The target is a CopC domain-containing protein from Rhodobacterales.

Target sequence: MIYRVALTIFLALTSAQALAHSEKESMTPADGAILDAVPETIGLRFNDGMRLTKVEMTHAETHTEALDLGTQSGFVKEFSLPLTPMGPGMYHIEWRGLGVDGHPMNGVFSFEVK

Starting minibinder sequence: QESPRERVLNRLKSPRQRRLFQQFIRRNARSYLESRGFASDNFEDSEEFRRFIDEYPEDYFQLFLAALQ

Structure prediction before any mutation:
Amino acid sequence: MIYRVALTIFLALTSAQALAHSEKESMTPADGAILDAVPETIGLRFNDGMRLTKVEMTHAETHTEALDLGTQSGFVKEFSLPLTPMGPGMYHIEWRGLGVDGHPMNGVFSFEVK
Amino acid sequence: QESPRERVLNRLKSPRQRRLFQQFIRRNARSYLESRGFASDNFEDSEEFRRFIDEYPEDYFQLFLAALQ
Repeated sequence: MIYRVALTIFLALTSAQALAHSEKESMTPADGAILDAVPETIGLRFNDGMRLTKVEMTHAETHTEALDLGTQSGFVKEFSLPLTPMGPGMYHIEWRGLGVDGHPMNGVFSFEVK
Repeated sequence: QESPRERVLNRLKSPRQRRLFQQFIRRNARSYLESRGFASDNFEDSEEFRRFIDEYPEDYFQLFLAALQ
């Protein structure tokens, strides 16, 4: 009885995770977005939570700045980070942090401002 | 001269805090390497462990300091 229920729950949980098209992370602006104005903030959402340790912005492949991460209380699912406006051009964002399991994670996304 | 781990350790004044941090980062390295399929028996001798310890001490230092509260 318990083994069959536990197996069914396990299979349902794995199927739900496979069917959920929400990415493990999602970014604002979306990777590859083309914008008419520099956004005031960028957004990073992590379904399982994250402790960010570094976020860097590179503008036009020439100027790199670390973004202010503020104060983090534990592990956080959503981040809204102020962006220094650098005018038109390519904005490349690199992030790194530790997941709730303590494992290191990183990623990148880019957007262009006309 | 100084490895990334040594730089972090030198910022901890207490020998107890240094031992706790070394235990903390070792435990996280083991967990990470095991999740990626590496055997745990002599993981500290592996190239993967060396790369971990070279890359991530600052990240774990930030988490370690937060956990001391």

Every structure and outcome here is computed rather than measured, so each statement about binding is a prediction drawn from a modeled interface.

## Mutant 1: Y32M and E55Y

Together, Y32M and E55Y are predicted to destabilize the complex severely. In the parent sequence, the binder's Tyr32 rests against target His103 and Pro104, while its Glu55 forms a salt bridge and a backbone hydrogen bond with target Arg96. The mutant gives up an aromatic ring at one site and a negative charge at the other, and cannot be placed reliably on the target. Either loss could be responsible.

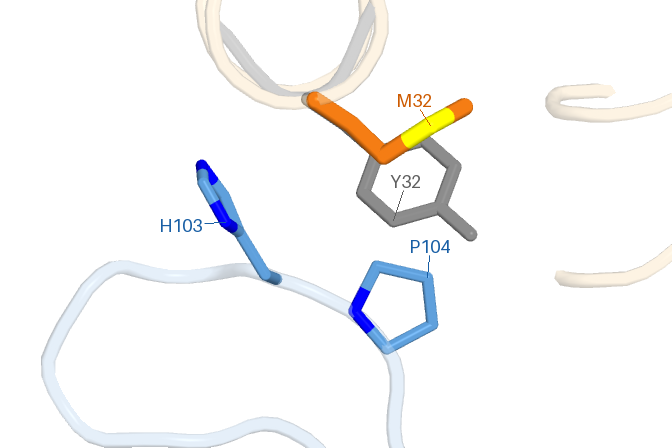
Y32M overlaid on the parent pose near target His103 and Pro104, with the old side chain gray, the new one orange and target residues blue. The close-ups each come from a single predicted structure, whose polar contacts are dashed; the discussion ignores those that don't recur across predictions.

## Mutant 2: E55Q

E55Q alone brings a large predicted destabilization. Glutamine is about the size of glutamate and can still form hydrogen bonds, but it cannot make a salt bridge with target Arg96. With no dependable binding mode left, the charge itself appears to matter.

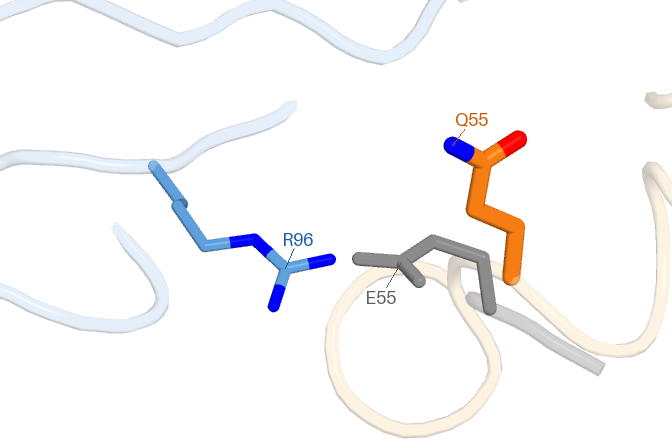
E55Q beside target Arg96.

## Mutant 3: N28Q, D45Q and S46T

N28Q, D45Q and S46T are predicted to leave the stability of the complex essentially unchanged. Binder Gln28 only grazes target Asp101 and Gly102, as asparagine did, and loop positions 45 and 46 make no lasting target contact in either version. The parent sequence stays.

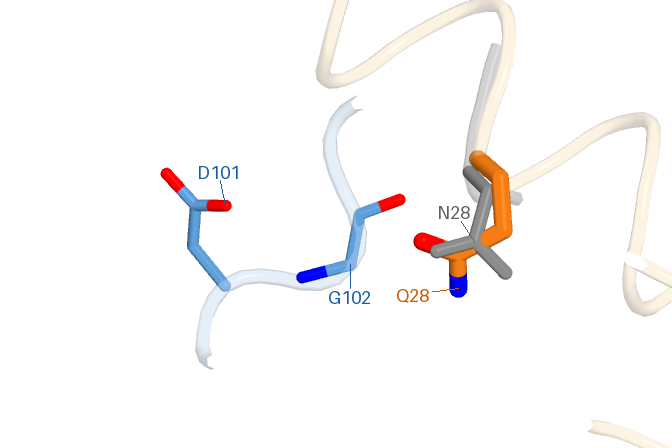
N28Q near target Asp101 and Gly102.

## Mutant 4: Y56A

Y56A is predicted to destabilize the complex sharply. The binder's Tyr56, in helix 3, lies against target Arg96 and Pro104, both good partners for a flat aromatic ring. Alanine's methyl group probably leaves that surface uncovered, and no convincing arrangement of the two chains emerges.

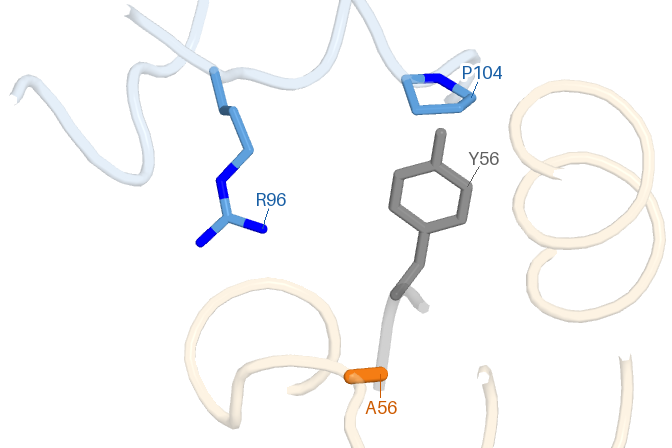
Y56A with target Arg96 and Pro104.

## Mutant 5: Y56W and L63E

With Y56W and L63E, predicted stability falls steeply, and the binder's position becomes uncertain. Tryptophan keeps a ring at position 56 but may be too bulky for the space by target Arg96 and Pro104. Binder Leu63 contacts target Arg51 and Leu98; glutamate could suit the arginine, but is a poor neighbor for the leucine. The two effects cannot be separated.

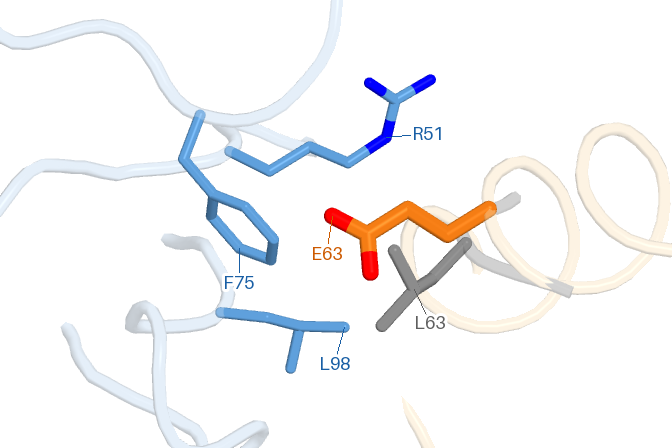
L63E superimposed on the parent pose, with target Arg51, Phe75 and Leu98.

## Mutant 6: Y32L and E55A

The pair Y32L and E55A is predicted to be strongly destabilizing, leaving no trustworthy pose. Leucine is hydrophobic but lacks the flat face that tyrosine offers target His103 and Pro104. Alanine removes the charge facing target Arg96, which, judging from E55Q, could be enough on its own.

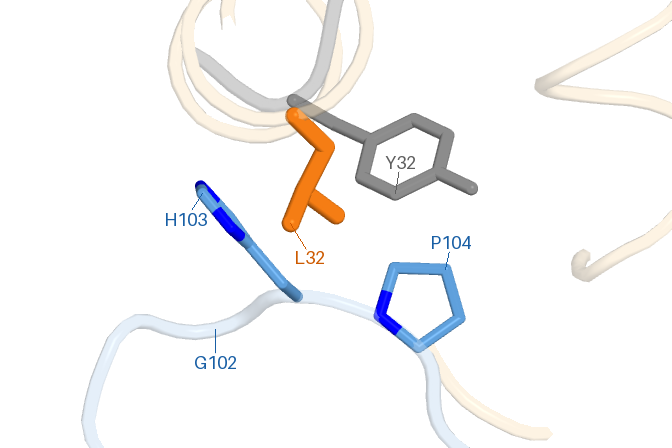
Y32L overlaid on the parent pose near target Gly102, His103 and Pro104.

## Mutant 7: Y32N, F52T and D59Y

Combining Y32N, F52T and D59Y greatly destabilizes the predicted complex. Small polar side chains replace two binder rings that touch target Pro104. Binder Asp59 normally hydrogen-bonds to target Thr53, contacts Leu98 and makes a second salt bridge to Arg96, a role that a bulky, neutral tyrosine is unlikely to fill. The mutant has no well-defined placement, and no single substitution can be blamed.

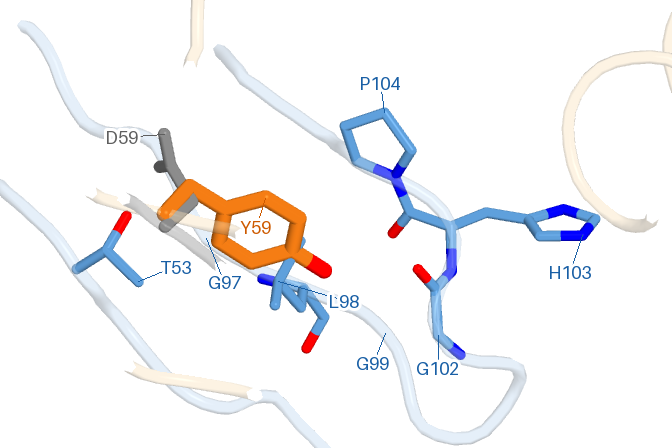
D59Y superimposed on the parent pose, among target residues including Thr53, Leu98 and Pro104.

## Mutant 8: Y32H and E55D

Y32H and E55D keep a ring and a negative charge, respectively, and are predicted to destabilize the complex heavily. Histidine offers less surface to target His103 and Pro104, and aspartate, one carbon shorter than glutamate, may fall short of target Arg96. The binding mode becomes unclear, suggesting that size matters at one or both positions.

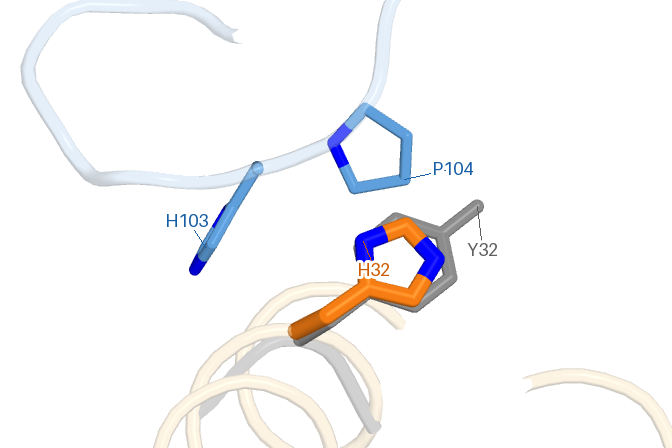
Y32H overlaid on the parent pose beside target His103 and Pro104.

## Mutant 9: A67M

A67M is predicted to stabilize the complex, and the mutant becomes the parent sequence. Position 67 sits near the end of the binder's helix 3, and neither residue there touches the target consistently. The contacts therefore do not explain the gain.

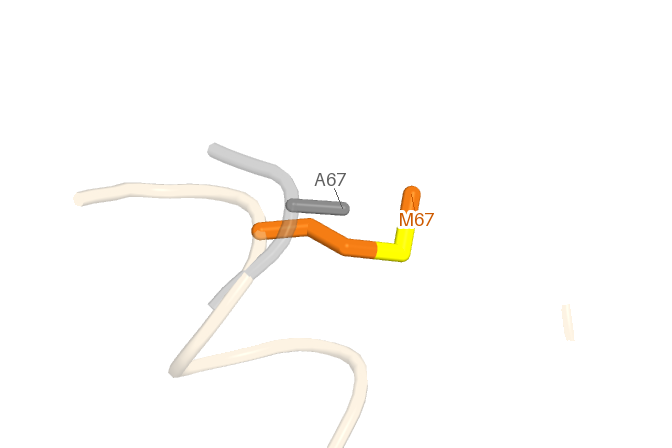
A67M, with no target residue close enough to be drawn.

## Mutant 10: N28M and L65M

Predicted stability rises with N28M and L65M, and both are carried forward. Where binder Asn28 only brushed target Asp101 and Gly102, methionine settles against Gly102. Glycine leaves its backbone exposed, which may suit a flexible, nonpolar side chain. Position 65 stays out of steady contact, so Met28 is the more obvious explanation, though it is never tested alone.

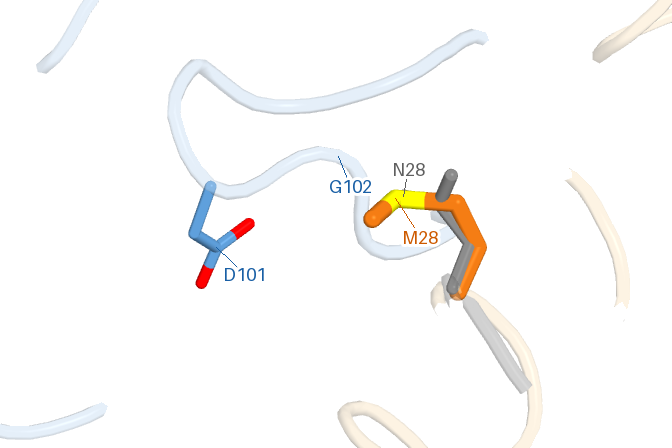
N28M beside target Asp101 and Gly102.

## Mutant 11: M28L, Y32M and A66Q

M28L, Y32M and A66Q are predicted to destabilize the complex by a wide margin, with no reliable docking. Branched leucine may fit target Gly102 less well than methionine, position 32 loses its ring beside target His103 and Pro104, and glutamine adds bulk where alanine just reached target Arg51. Tyr32 is a suspect, but it has only ever been replaced alongside other residues.

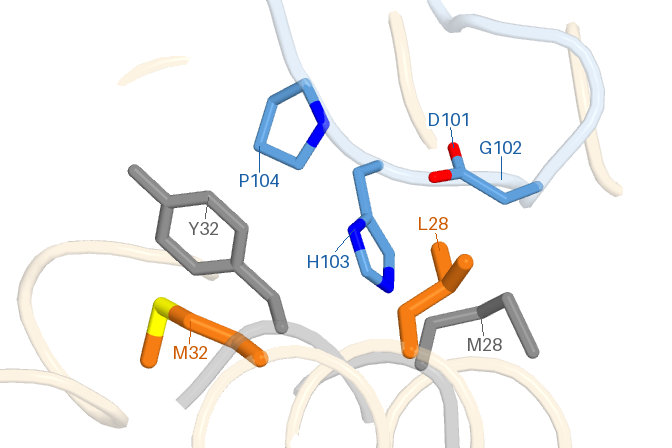
Y32M and M28L overlaid on the parent pose, along target Asp101, Gly102, His103 and Pro104.

## Mutant 12: M28F, E55D and D59S

A major predicted destabilization follows from M28F, E55D and D59S. Both binder acids that pair with target Arg96 are altered, one shortened and the other made neutral, while a rigid ring replaces the methionine against target Gly102. Weaker charge pairing is a plausible reason why the binder finds no clear position.

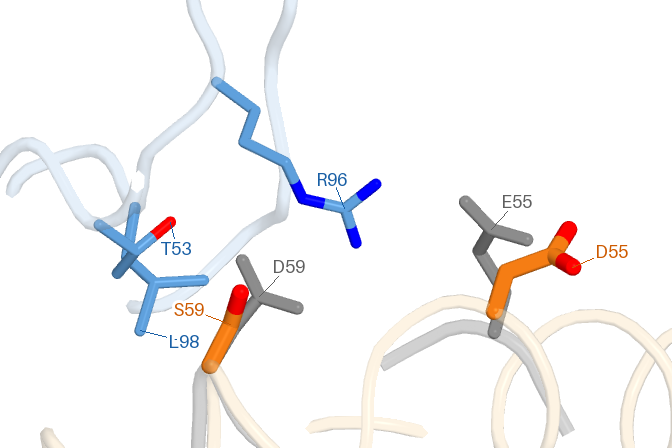
D59S and E55D superimposed on the parent pose, with target Thr53, Arg96 and Leu98.

## Mutant 13: S31A, F52I and E55Q

S31A, F52I and E55Q are predicted to leave the complex far less stable, without a credible pose. Alanine lacks the hydroxyl with which binder Ser31 can hydrogen-bond to target His103, and isoleucine replaces a ring against target Pro104. Since E55Q was very damaging by itself, this mutant says little about the other two.

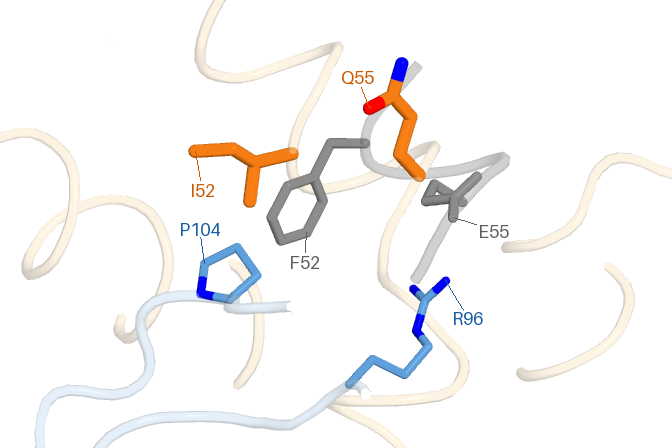
E55Q and F52I near target Arg96 and Pro104.

## Mutant 14: Q62K

Q62K is predicted to destabilize the complex substantially. Binder Gln62 both nestles against target Thr53 and hydrogen-bonds to its backbone; lysine keeps the hydrogen bond but loses the close fit. It also brings a positive charge toward a surface bearing Arg51 and Arg96, so repulsion may add to the cost.

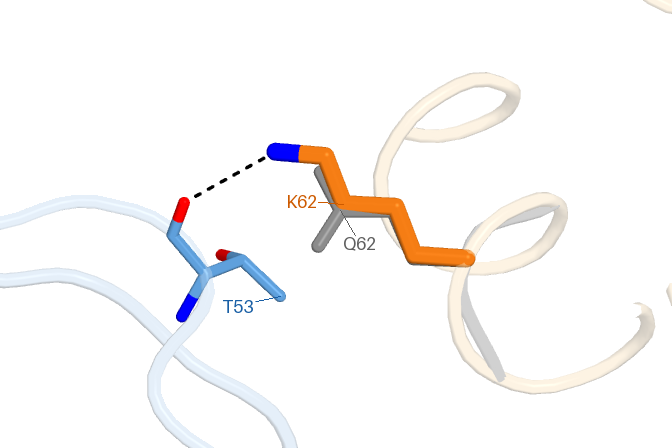
Q62K beside target Thr53, with the parent binder laid onto the mutant's pose.

## Mutant 15: R5Y, F24L and S40A

R5Y, F24L and S40A are together predicted to stabilize the complex, giving a new parent sequence. These positions lie in the binder's helix 1, helix 2 and a loop, and none holds a target contact before or after. Elsewhere, binder Ser31 now presses against target His103 and the backbone of Tyr32 gains a hydrogen bond to it, while binder Tyr60 loses its packing with target Gly102. A subtle repositioning of helix 2 could account for this, but no one substitution can be credited.

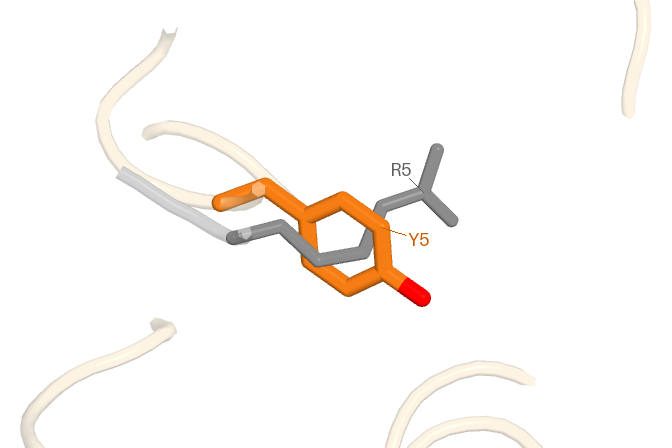
R5Y, with no target residue near enough to appear.

## Mutant 16: D59T

D59T is predicted to destabilize the complex drastically, leaving the binding mode unresolved. Threonine could still hydrogen-bond to target Thr53 and touch Leu98, but it cannot replace aspartate's salt bridge with Arg96. This isolated substitution suggests that the charge matters, in keeping with the mutants carrying tyrosine or serine here.

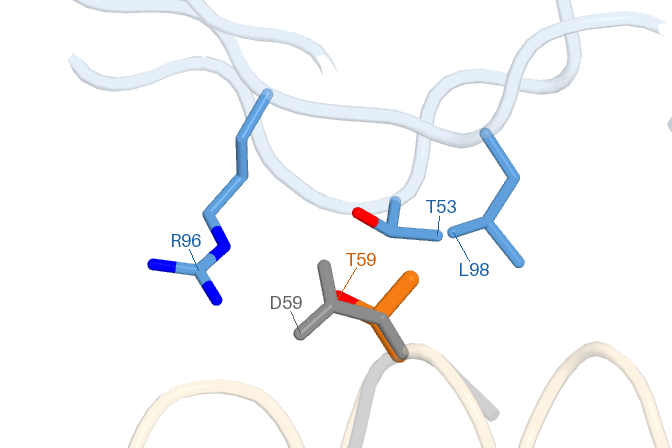
D59T overlaid on the parent pose, with target Thr53, Arg96 and Leu98.

## What this target wants

The best design is mutant 15, which carries R5Y, F24L, N28M, S40A, L65M and A67M. It has a confidently modeled interface and is predicted to form a much more stable complex than the starting design.

Final sequence: QESPYERVLNRLKSPRQRRLFQQLIRRMARSYLESRGFAADNFEDSEEFRRFIDEYPEDYFQLFMAMLQ

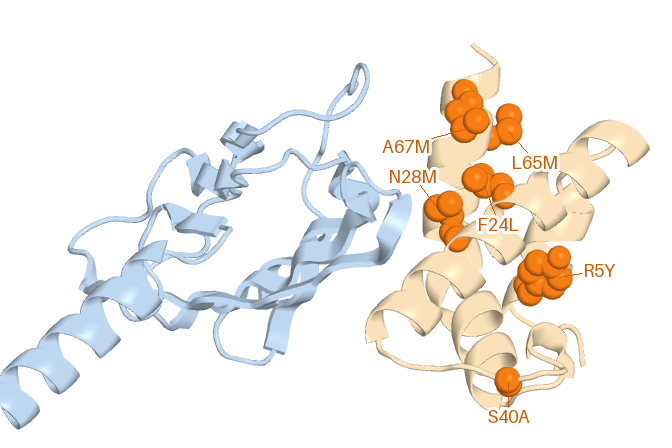
The final complex, with the target pale blue, the binder pale orange and side chains that differ from the start as orange spheres.

Above all, the predictions favor two acids on helix 3, Glu55 and Asp59, paired with target Arg96, and the ring of Tyr56 against Arg96 and Pro104. They also prefer glutamine to lysine at binder position 62, beside target Thr53. Single substitutions support each of these choices.

The evidence is less direct for the rest of the interface: aromatic Tyr32 and Phe52 around target Pro104, Ser31 hydrogen-bonding to His103, flexible Met28 on Gly102, and nonpolar Leu63 against Leu98. Binder Tyr60, which touches Leu98 and hydrogen-bonds to the Gly102 backbone, is never varied.

The predictions argue against neutralizing either acid, stripping the ring from position 56 or putting a positive charge at 62. They favor keeping this core intact and exploring its rim and the positions away from the target, where all the retained substitutions lie.